# Reading the interface between a minibinder and a DUF2507 protein

The starting design is a 77-residue minibinder that lays its second and third helices across a mostly helical face of its target, a DUF2507 domain-containing protein from Bacillaceae. All structures and binding outcomes here are computed predictions, not measurements.

Target sequence: MDKQRRMRLMPEKLNHQDETQPSQVPAFSYDLIRHELIPELLGEDEGRILYWAGKSLARKQMDLNKNINPYDFFTEAHWGSLQTVKESKSERIYELASSHQENKRPFTLEAGFLAQFVEIEKGVVSESSYAIKRNKPLTITITVRWDKKDPANS

Starting design: MTKEEIIEKLDELIEILEELIKNVGSDGVAPIPYQLELLRAVREHVKTNGEPKREKMEIFLREMEKIVEYFKEEYGQ

Folding the sequences together gives this model.
């Protein structure tokens, strides 16, 4: 299924007004916190810290909602439009069309989330990395890899 | 704010969100655990590093308070 959100639905149709009253304050604050404040507060440790935070987040989300849909979660968290591009015996490749177009922060929160999601899904220890695929529109490739001989305990 | 006051505020916000998570169902709550994990990450960093950037930390705490108040209104009743 193509998860690419229509451009007119994302930026132009979602011109702040659609989410204004019940979610405007938290949506604006989410973006300010994630893209401006967290990088300043965590500094050079941001990438490492957020990778583990992403894993923890996925674990907790899946404990709360066993039927979590990671594609919907990415939209609701304002991370962007996520899709699976490829899967093999030892890796899965995701593509993320970022909701935020400035490439000023690491994407390790998203990567750690997906690593833990796959680890729980497959029952084997999984790790991930990301790379910028293109800057305009900002698109990130997130690769999750696992080794079947390394089973996870949870 | 002093480092101790920052940690106390972070603990306060974390505790509120932890209680809210206990009371909400599985739907529509993705932002609460997400914000909770960001608060925990900042708290750990403050505890293990030197003096935080005071101005940015105060803005962060104010924005987090807004988010926590929104969650209390939406899910605390």
């Amino acid at each position: 299924m193509d998860k690419q959100r229509r451009m007119r639905l994302m930026p132009e149709k979602l011109n702040h007004q659609d989410e204004t009253q019940p979610s405007q304050v938290p949506a604006f604050s989410y973006d300010l916190i994630r893209h401006e404040l967290i990088p300043e507060l965590l500094g050079e440790d941001e990438g490492r810290i957020l990778y583990w935070a992403g894993k923890s987040l996925a674990r907790k989300q899946m404990d709360l909602n066993k039927n979590i849909n990671p594609y919907d979660f990415f939209t609701e968290a304002h991370w962007g439009s996520l899709q699976t591009v490829k899967e093999s015996k030892s890796e899965r490749i995701y593509e993320l069309a970022s909701s935020h177009q400035e490439n000023k922060r690491p994407f390790t929160l998203e990567a750690g989330f997906l690593a833990q999601f796959v680890e729980i899904e497959k029952g084997v220890v999984s790790e991930s990395s990301y790379a910028i695929k293109r800057n305009k529109p900002l698109t990130i490739t997130i690769t999750v890899r696992w080794d079947k001989k390394d089973p996870a305990n949870s | 704010m002093t480092k101790e006051e920052i940690i106390e505020k972070l603990d306060e916000l974390i505790e509120i969100l932890e209680e809210l998570i206990k009371n909400v169902g599985s739907d529509g709550v993705a932002p609460i655990p997400y914000q909770l994990e960001l608060l925990r990450a900042v708290r750990e960093h403050v505890k293990t590093n030197g003096e935080p950037k005071r101005e940015k930390m105060e803005i962060f705490l104010r924005e987090m308070e807004k988010i926590v108040e929104y969650f209390k209104e939406e899910y605390g009743q």

Each variant is compared with the parent, the best design so far. Swaps carry forward only where stated.

## S26R/Y34H

Problem: Binder loop residue Ser26 touches target Asn65. Tyr34, on binder helix 2, nestles among target Leu57, Ala77, Trp79 and Leu109, hydrogen-bonding to Trp79. What does S26R/Y34H do?

Solution: It is disfavored by the calculation. His34 keeps only target Trp79 and Leu109, without the hydrogen bond, and Arg26 merely grazes the target. The smaller ring may fit poorly, though either swap could be responsible.

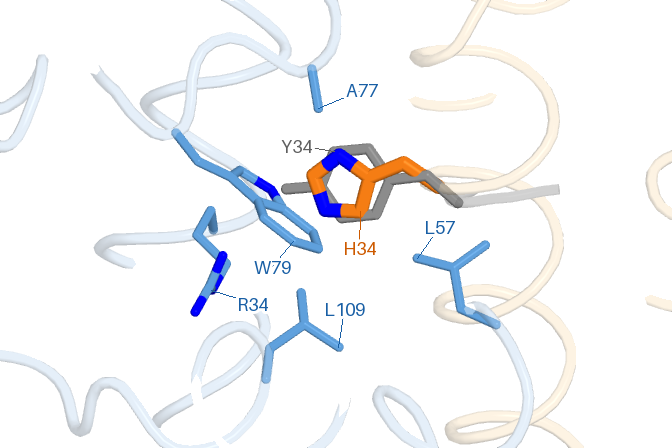
Y34H near target Trp79 and Leu109, with the old side chain gray, the new one orange and target residues blue. These views use one predicted model apiece and draw its polar contacts as dashes; a bond that most other predictions lack is treated as absent in the text.

## K56L

Problem: Lys56, on binder helix 3, rests against target Glu40. How does K56L fare?

Solution: Predicted affinity is about unchanged. Leucine also meets Glu40, suggesting that the positive charge is dispensable.

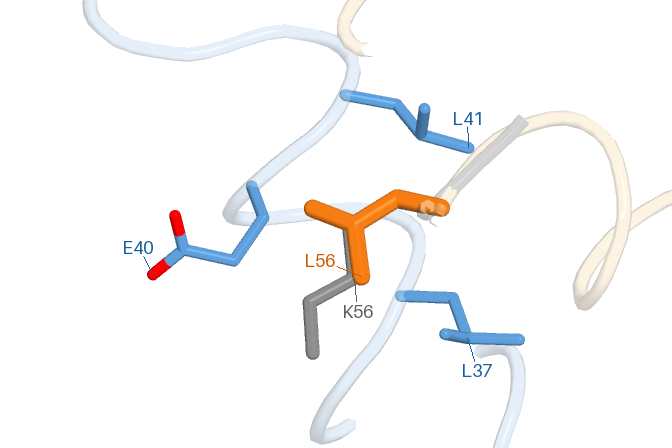
K56L beside target Leu37, Glu40 and Leu41.

## E63A

Problem: Glu63, on binder helix 3, hydrogen-bonds to target Ser29 and touches Leu32 and Ile33. What follows from E63A?

Solution: The swap is expected to reduce affinity. Alanine reaches only target Ile33, so the lost hydrogen bond and packing probably both matter.

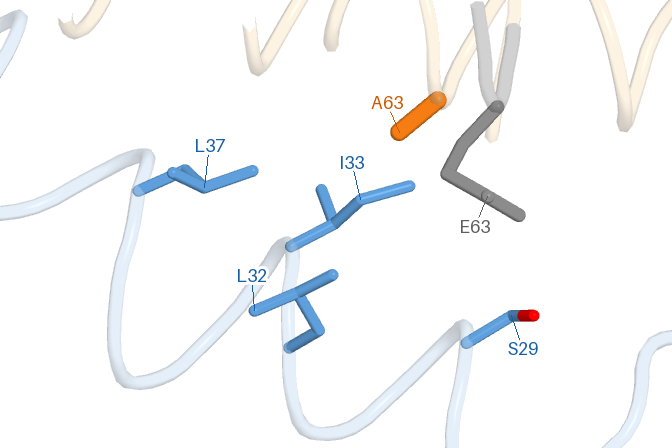
E63A with target Ser29, Leu32 and Ile33.

## Y34F

Problem: Binder Tyr34 hydrogen-bonds to target Trp79 amid largely nonpolar neighbors. What happens when Y34F removes its hydroxyl?

Solution: This is predicted to destabilize the complex greatly. The ring keeps most neighbors and adds target Tyr30, but loses Ala77 and the hydrogen bond. The site seems to need the hydroxyl, which histidine also lacks.

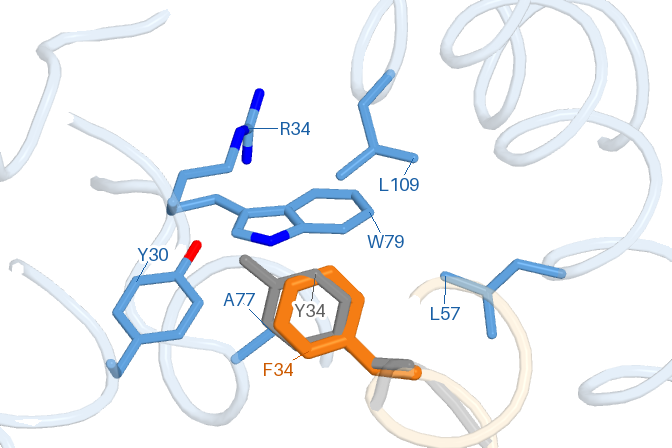
Y34F among target Tyr30, Leu57, Trp79 and Leu109.

## E37L/K53L

Problem: Glu37, on binder helix 2, hydrogen-bonds to target Ser56 and forms a salt bridge with Lys60. Binder loop residue Lys53 pairs with target Glu40. How does E37L/K53L compare?

Solution: The calculation strongly disfavors it. The binder cannot be placed reliably, so its contacts are unknown. Losing the charge pairs is a plausible cause, but neither swap is isolated.

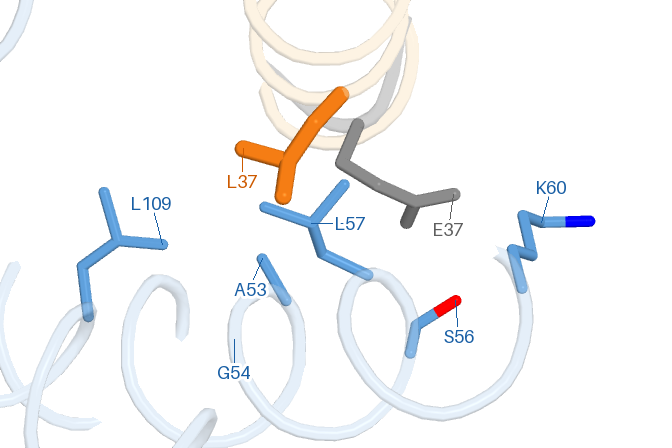
E37L near target Ser56, Leu57 and Lys60.

## P33N

Problem: Pro33, on binder helix 2, leans on target Gln61. What does P33N change?

Solution: Expected affinity hardly moves. Asparagine only brushes that area, and binder Ala30 loses its backbone hydrogen bond to Gln61, suggesting these contacts contribute little.

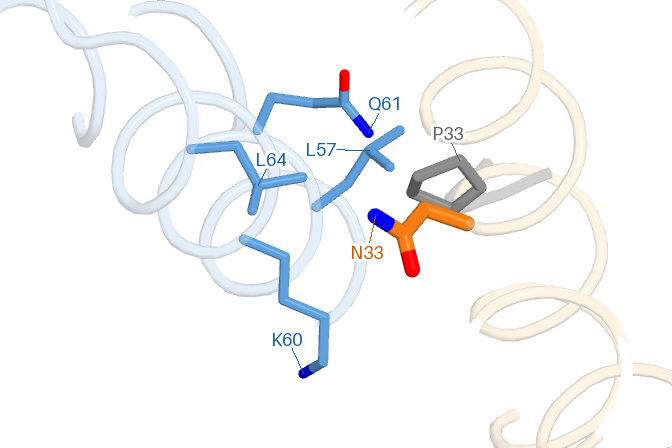
P33N beside target Lys60, Gln61 and Leu64.

## L38D

Problem: Leu38, on binder helix 2, makes only glancing contact with target Ile33, Leu50 and Leu109. What is the effect of L38D?

Solution: The swap is expected to reduce affinity sharply. Aspartate meets target Ile38, while binder Tyr34 loses its hydrogen bond to target Trp79 and its contact with Leu109. Burying a charge here is probably costly and unsettles the neighbors.

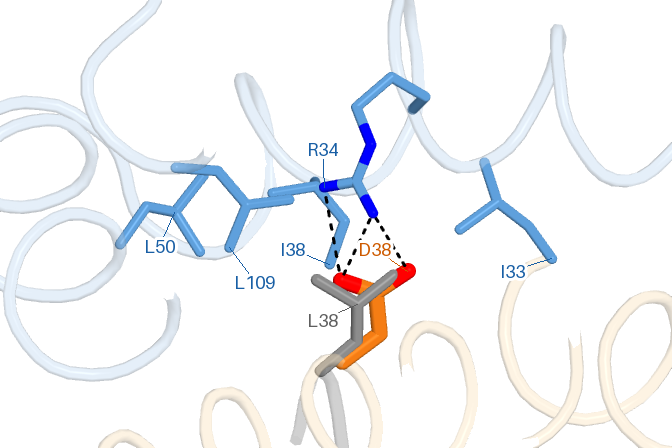
L38D among target Ile33, Ile38, Leu50 and Leu109.

## Q35E/I67M

Problem: Gln35, on binder helix 2, touches target Tyr30. Ile67, on binder helix 3, covers target Pro26, Ser29 and Tyr30. How does Q35E/I67M fare?

Solution: It is predicted to destabilize the complex. Methionine keeps the same partners, while glutamate only skims Tyr30. That loosening may be the cause, although methionine's flexibility could also contribute.

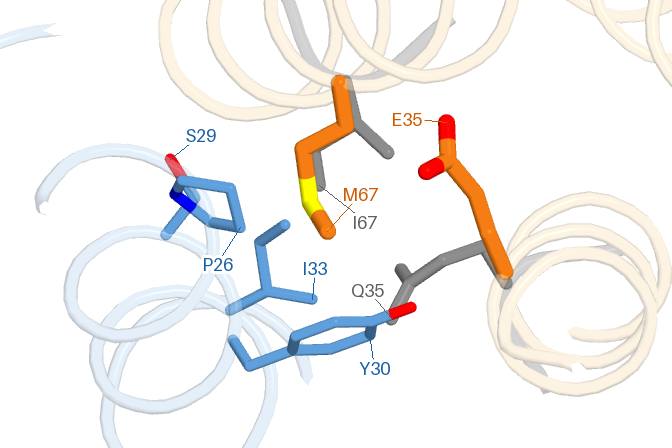
Q35E/I67M near target Pro26, Ser29 and Tyr30.

## S26P/E37M

Problem: Binder Ser26 touches target Asn65, and binder Glu37 engages target Ser56, Leu57 and Lys60. What does S26P/E37M do?

Solution: This variant is heavily disfavored by the calculation. Met37 contacts target Ala53, Leu57 and Leu109, and Pro26 grazes target Asn65. Nonpolar packing apparently cannot replace glutamate's polar bonds, consistent with E37L/K53L, though both variants include another swap.

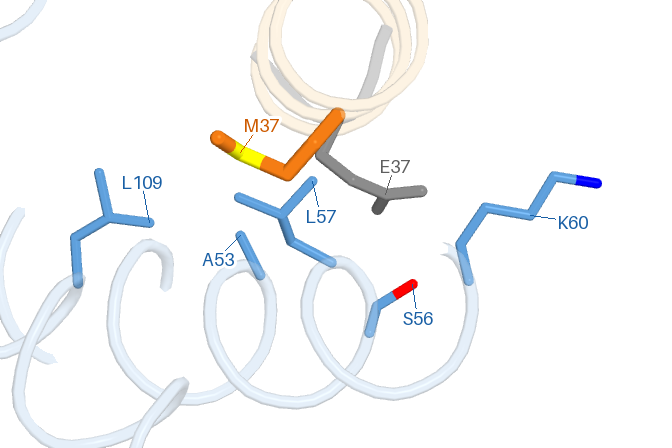
E37M with target Ala53, Leu57, Lys60 and Leu109.

## S26A/F71D

Problem: Binder Ser26 meets target Asn65, while Phe71, on binder helix 3, brushes target Tyr30. What follows from S26A/F71D?

Solution: Predicted stability stays level. Ala26 touches target Leu64, and Asp71 has no lasting partner. Hydrogen bonds gained by binder Tyr34 and Gln35 may offset the loss of binder Ala30's backbone bond.

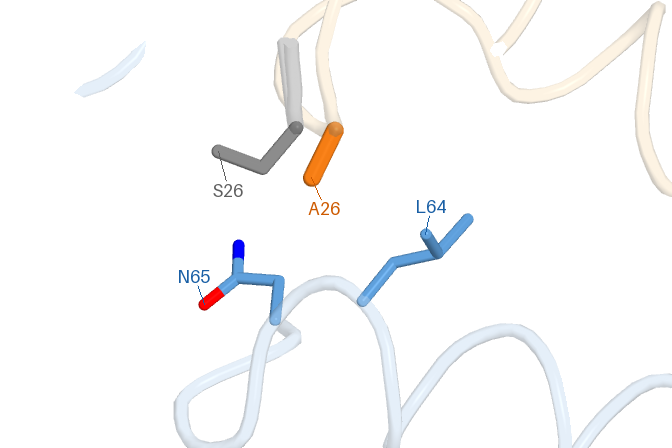
S26A beside target Leu64 and Asn65.

## D27P/K56M

Problem: Asp27, at the start of binder helix 2, has no consistent target contact, and binder Lys56 rests on target Glu40. How does D27P/K56M compare?

Solution: It is favored by the calculation and becomes the parent. Pro27 touches target Asn65 and Met56 keeps target Glu40, although binder Ala30 loses its backbone hydrogen bond. Proline may steady the helix's first turn and methionine may pack well, but their effects cannot be separated.

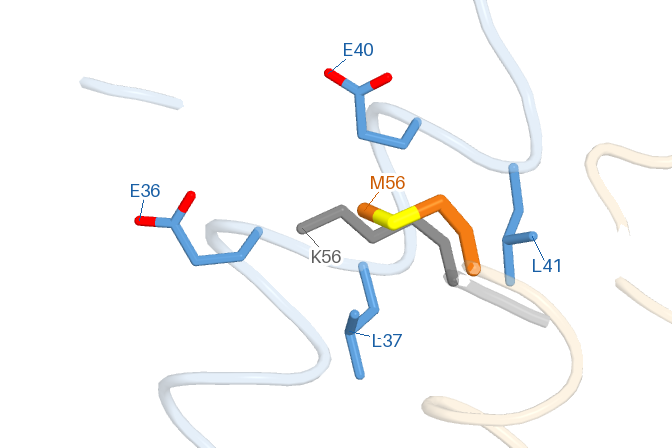
K56M near target Leu37, Glu40 and Leu41.

## P33A

Problem: Binder Pro33 still leans on target Gln61. What does P33A do?

Solution: The swap is expected to enhance affinity and joins the parent. Alanine keeps Gln61, while binder Pro27 and Pro31 lose target Asn65 and Tyr30, respectively, so contacts do not explain the gain. Alanine may suit the helix better than either proline or asparagine.

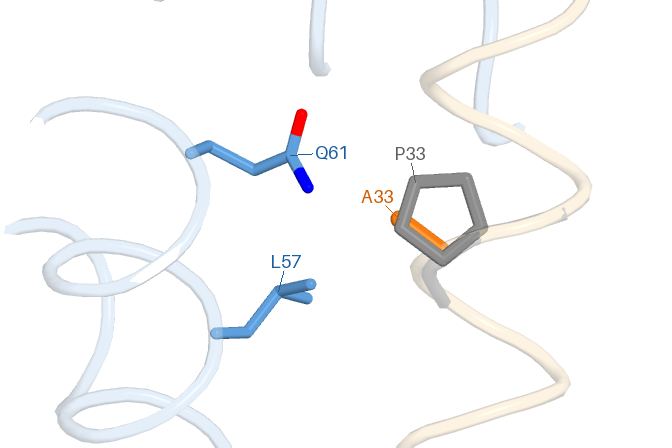
P33A beside target Leu57 and Gln61.

## S26A/M56L

Problem: Binder Ser26 now lacks a regular partner, and binder Met56 touches target Glu40. What is the effect of S26A/M56L?

Solution: The calculation shows no clear preference. Ala26 stays free, while Leu56 reaches target Glu40 and Leu41. Position 56 appears to accept several sizable side chains.

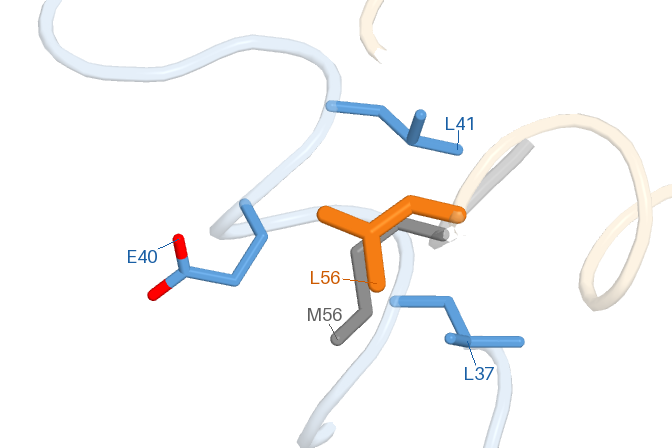
M56L with target Glu40 and Leu41.

## S26A/Y70D

Problem: Binder Ser26 is unengaged, and Tyr70, on binder helix 3, lies against target Pro26. How does S26A/Y70D fare?

Solution: Modelled affinity is much the same. Alanine finds no partner, and aspartate touches target Val25 and Pro26, so this edge seems not to need a ring.

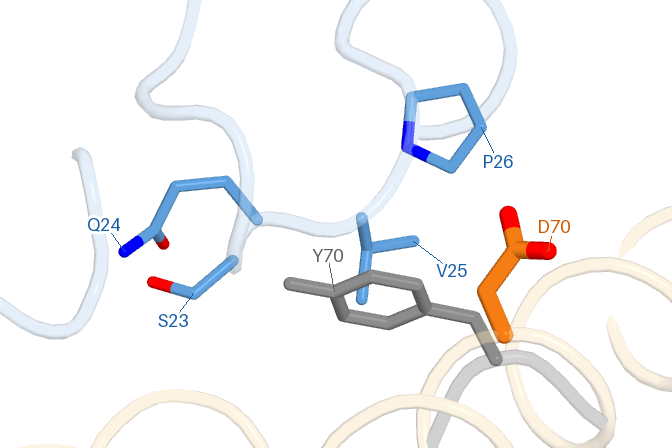
Y70D near target Val25 and Pro26.

## A30Y/F71L

Problem: Ala30, on binder helix 2, sits against target Phe73 and Glu76, while binder Phe71 skims target Tyr30. What does A30Y/F71L do?

Solution: It is predicted to destabilize the complex severely. The new tyrosine contacts target Leu57, Phe73 and Ala77, while leucine remains peripheral. The binder shifts, and its Tyr34 loses target Ala77. Crowding at position 30 is a likely cause, though it is not tested alone.

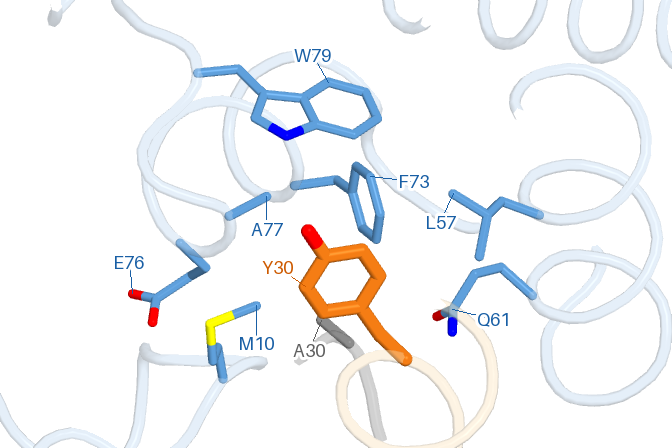
A30Y among target Leu57, Phe73, Glu76 and Ala77.

## S26A

Problem: Binder Ser26 has no persistent target contact. What does S26A do by itself?

Solution: Expected affinity is essentially unchanged. Alanine only grazes target Glu76, suggesting that this loop position contributes little.

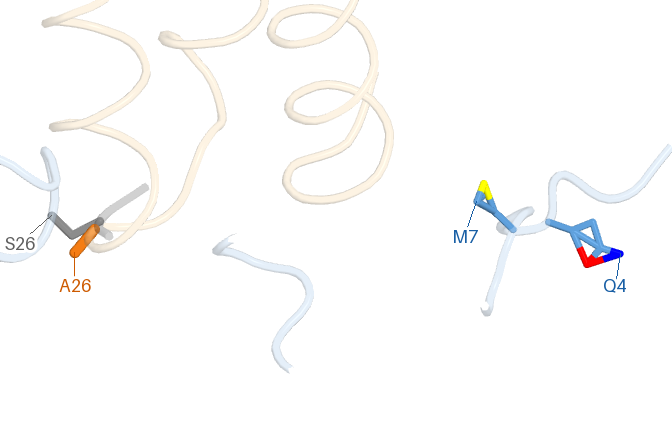
S26A with target Gln4 and Met7.

## M57R/F71Q

Problem: Met57, on binder helix 3, presses against target Leu41, and binder Phe71 brushes target Tyr30. What follows from M57R/F71Q?

Solution: The calculation strongly disfavors it. The binder sits differently, with neither new residue holding a target contact. Arginine probably suits the nonpolar patch poorly, though F71Q may share responsibility.

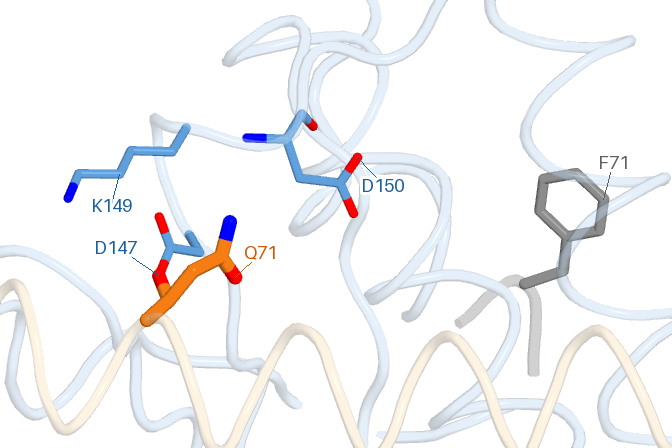
F71Q near target Asp147, Lys149 and Asp150, with the old binder laid onto the new pose.

## The resulting design

The best design is D27P/P33A/K56M. The calculation strongly favors it over the start and predicts its interface with confidence.

Final sequence: MTKEEIIEKLDELIEILEELIKNVGSPGVAPIAYQLELLRAVREHVKTNGEPKREMMEIFLREMEKIVEYFKEEYGQ

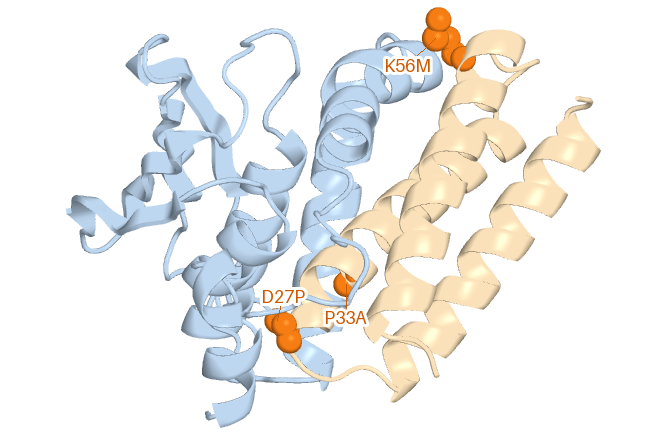
The final complex, with the target pale blue, the binder pale orange and the changed side chains as orange spheres.

## What this target wants

On binder helix 2, the predictions favor tyrosine at 34, combining ring packing with a hydrogen bond, made to target Arg34 in the final model. They also favor nonpolar leucine at 38 and alanine at 33. Paired swaps suggest keeping position 30 small, glutamine at 35, and glutamate at 37 for target Ser56 and Lys60.

On binder helix 3, they favor glutamate at 63 for target Ser29 and probably a nonpolar residue at 57. Binder Phe60 covers target Ile33, Leu37, Ile38 and Leu41, but is untested. Binder Pro27 and Met56 are favored together, while positions 26 and 70 tolerate some change.

The predictions argue against putting charge into nonpolar patches, adding bulk where the fit is close, and removing the polar groups that engage the target from positions 34, 37 and 63.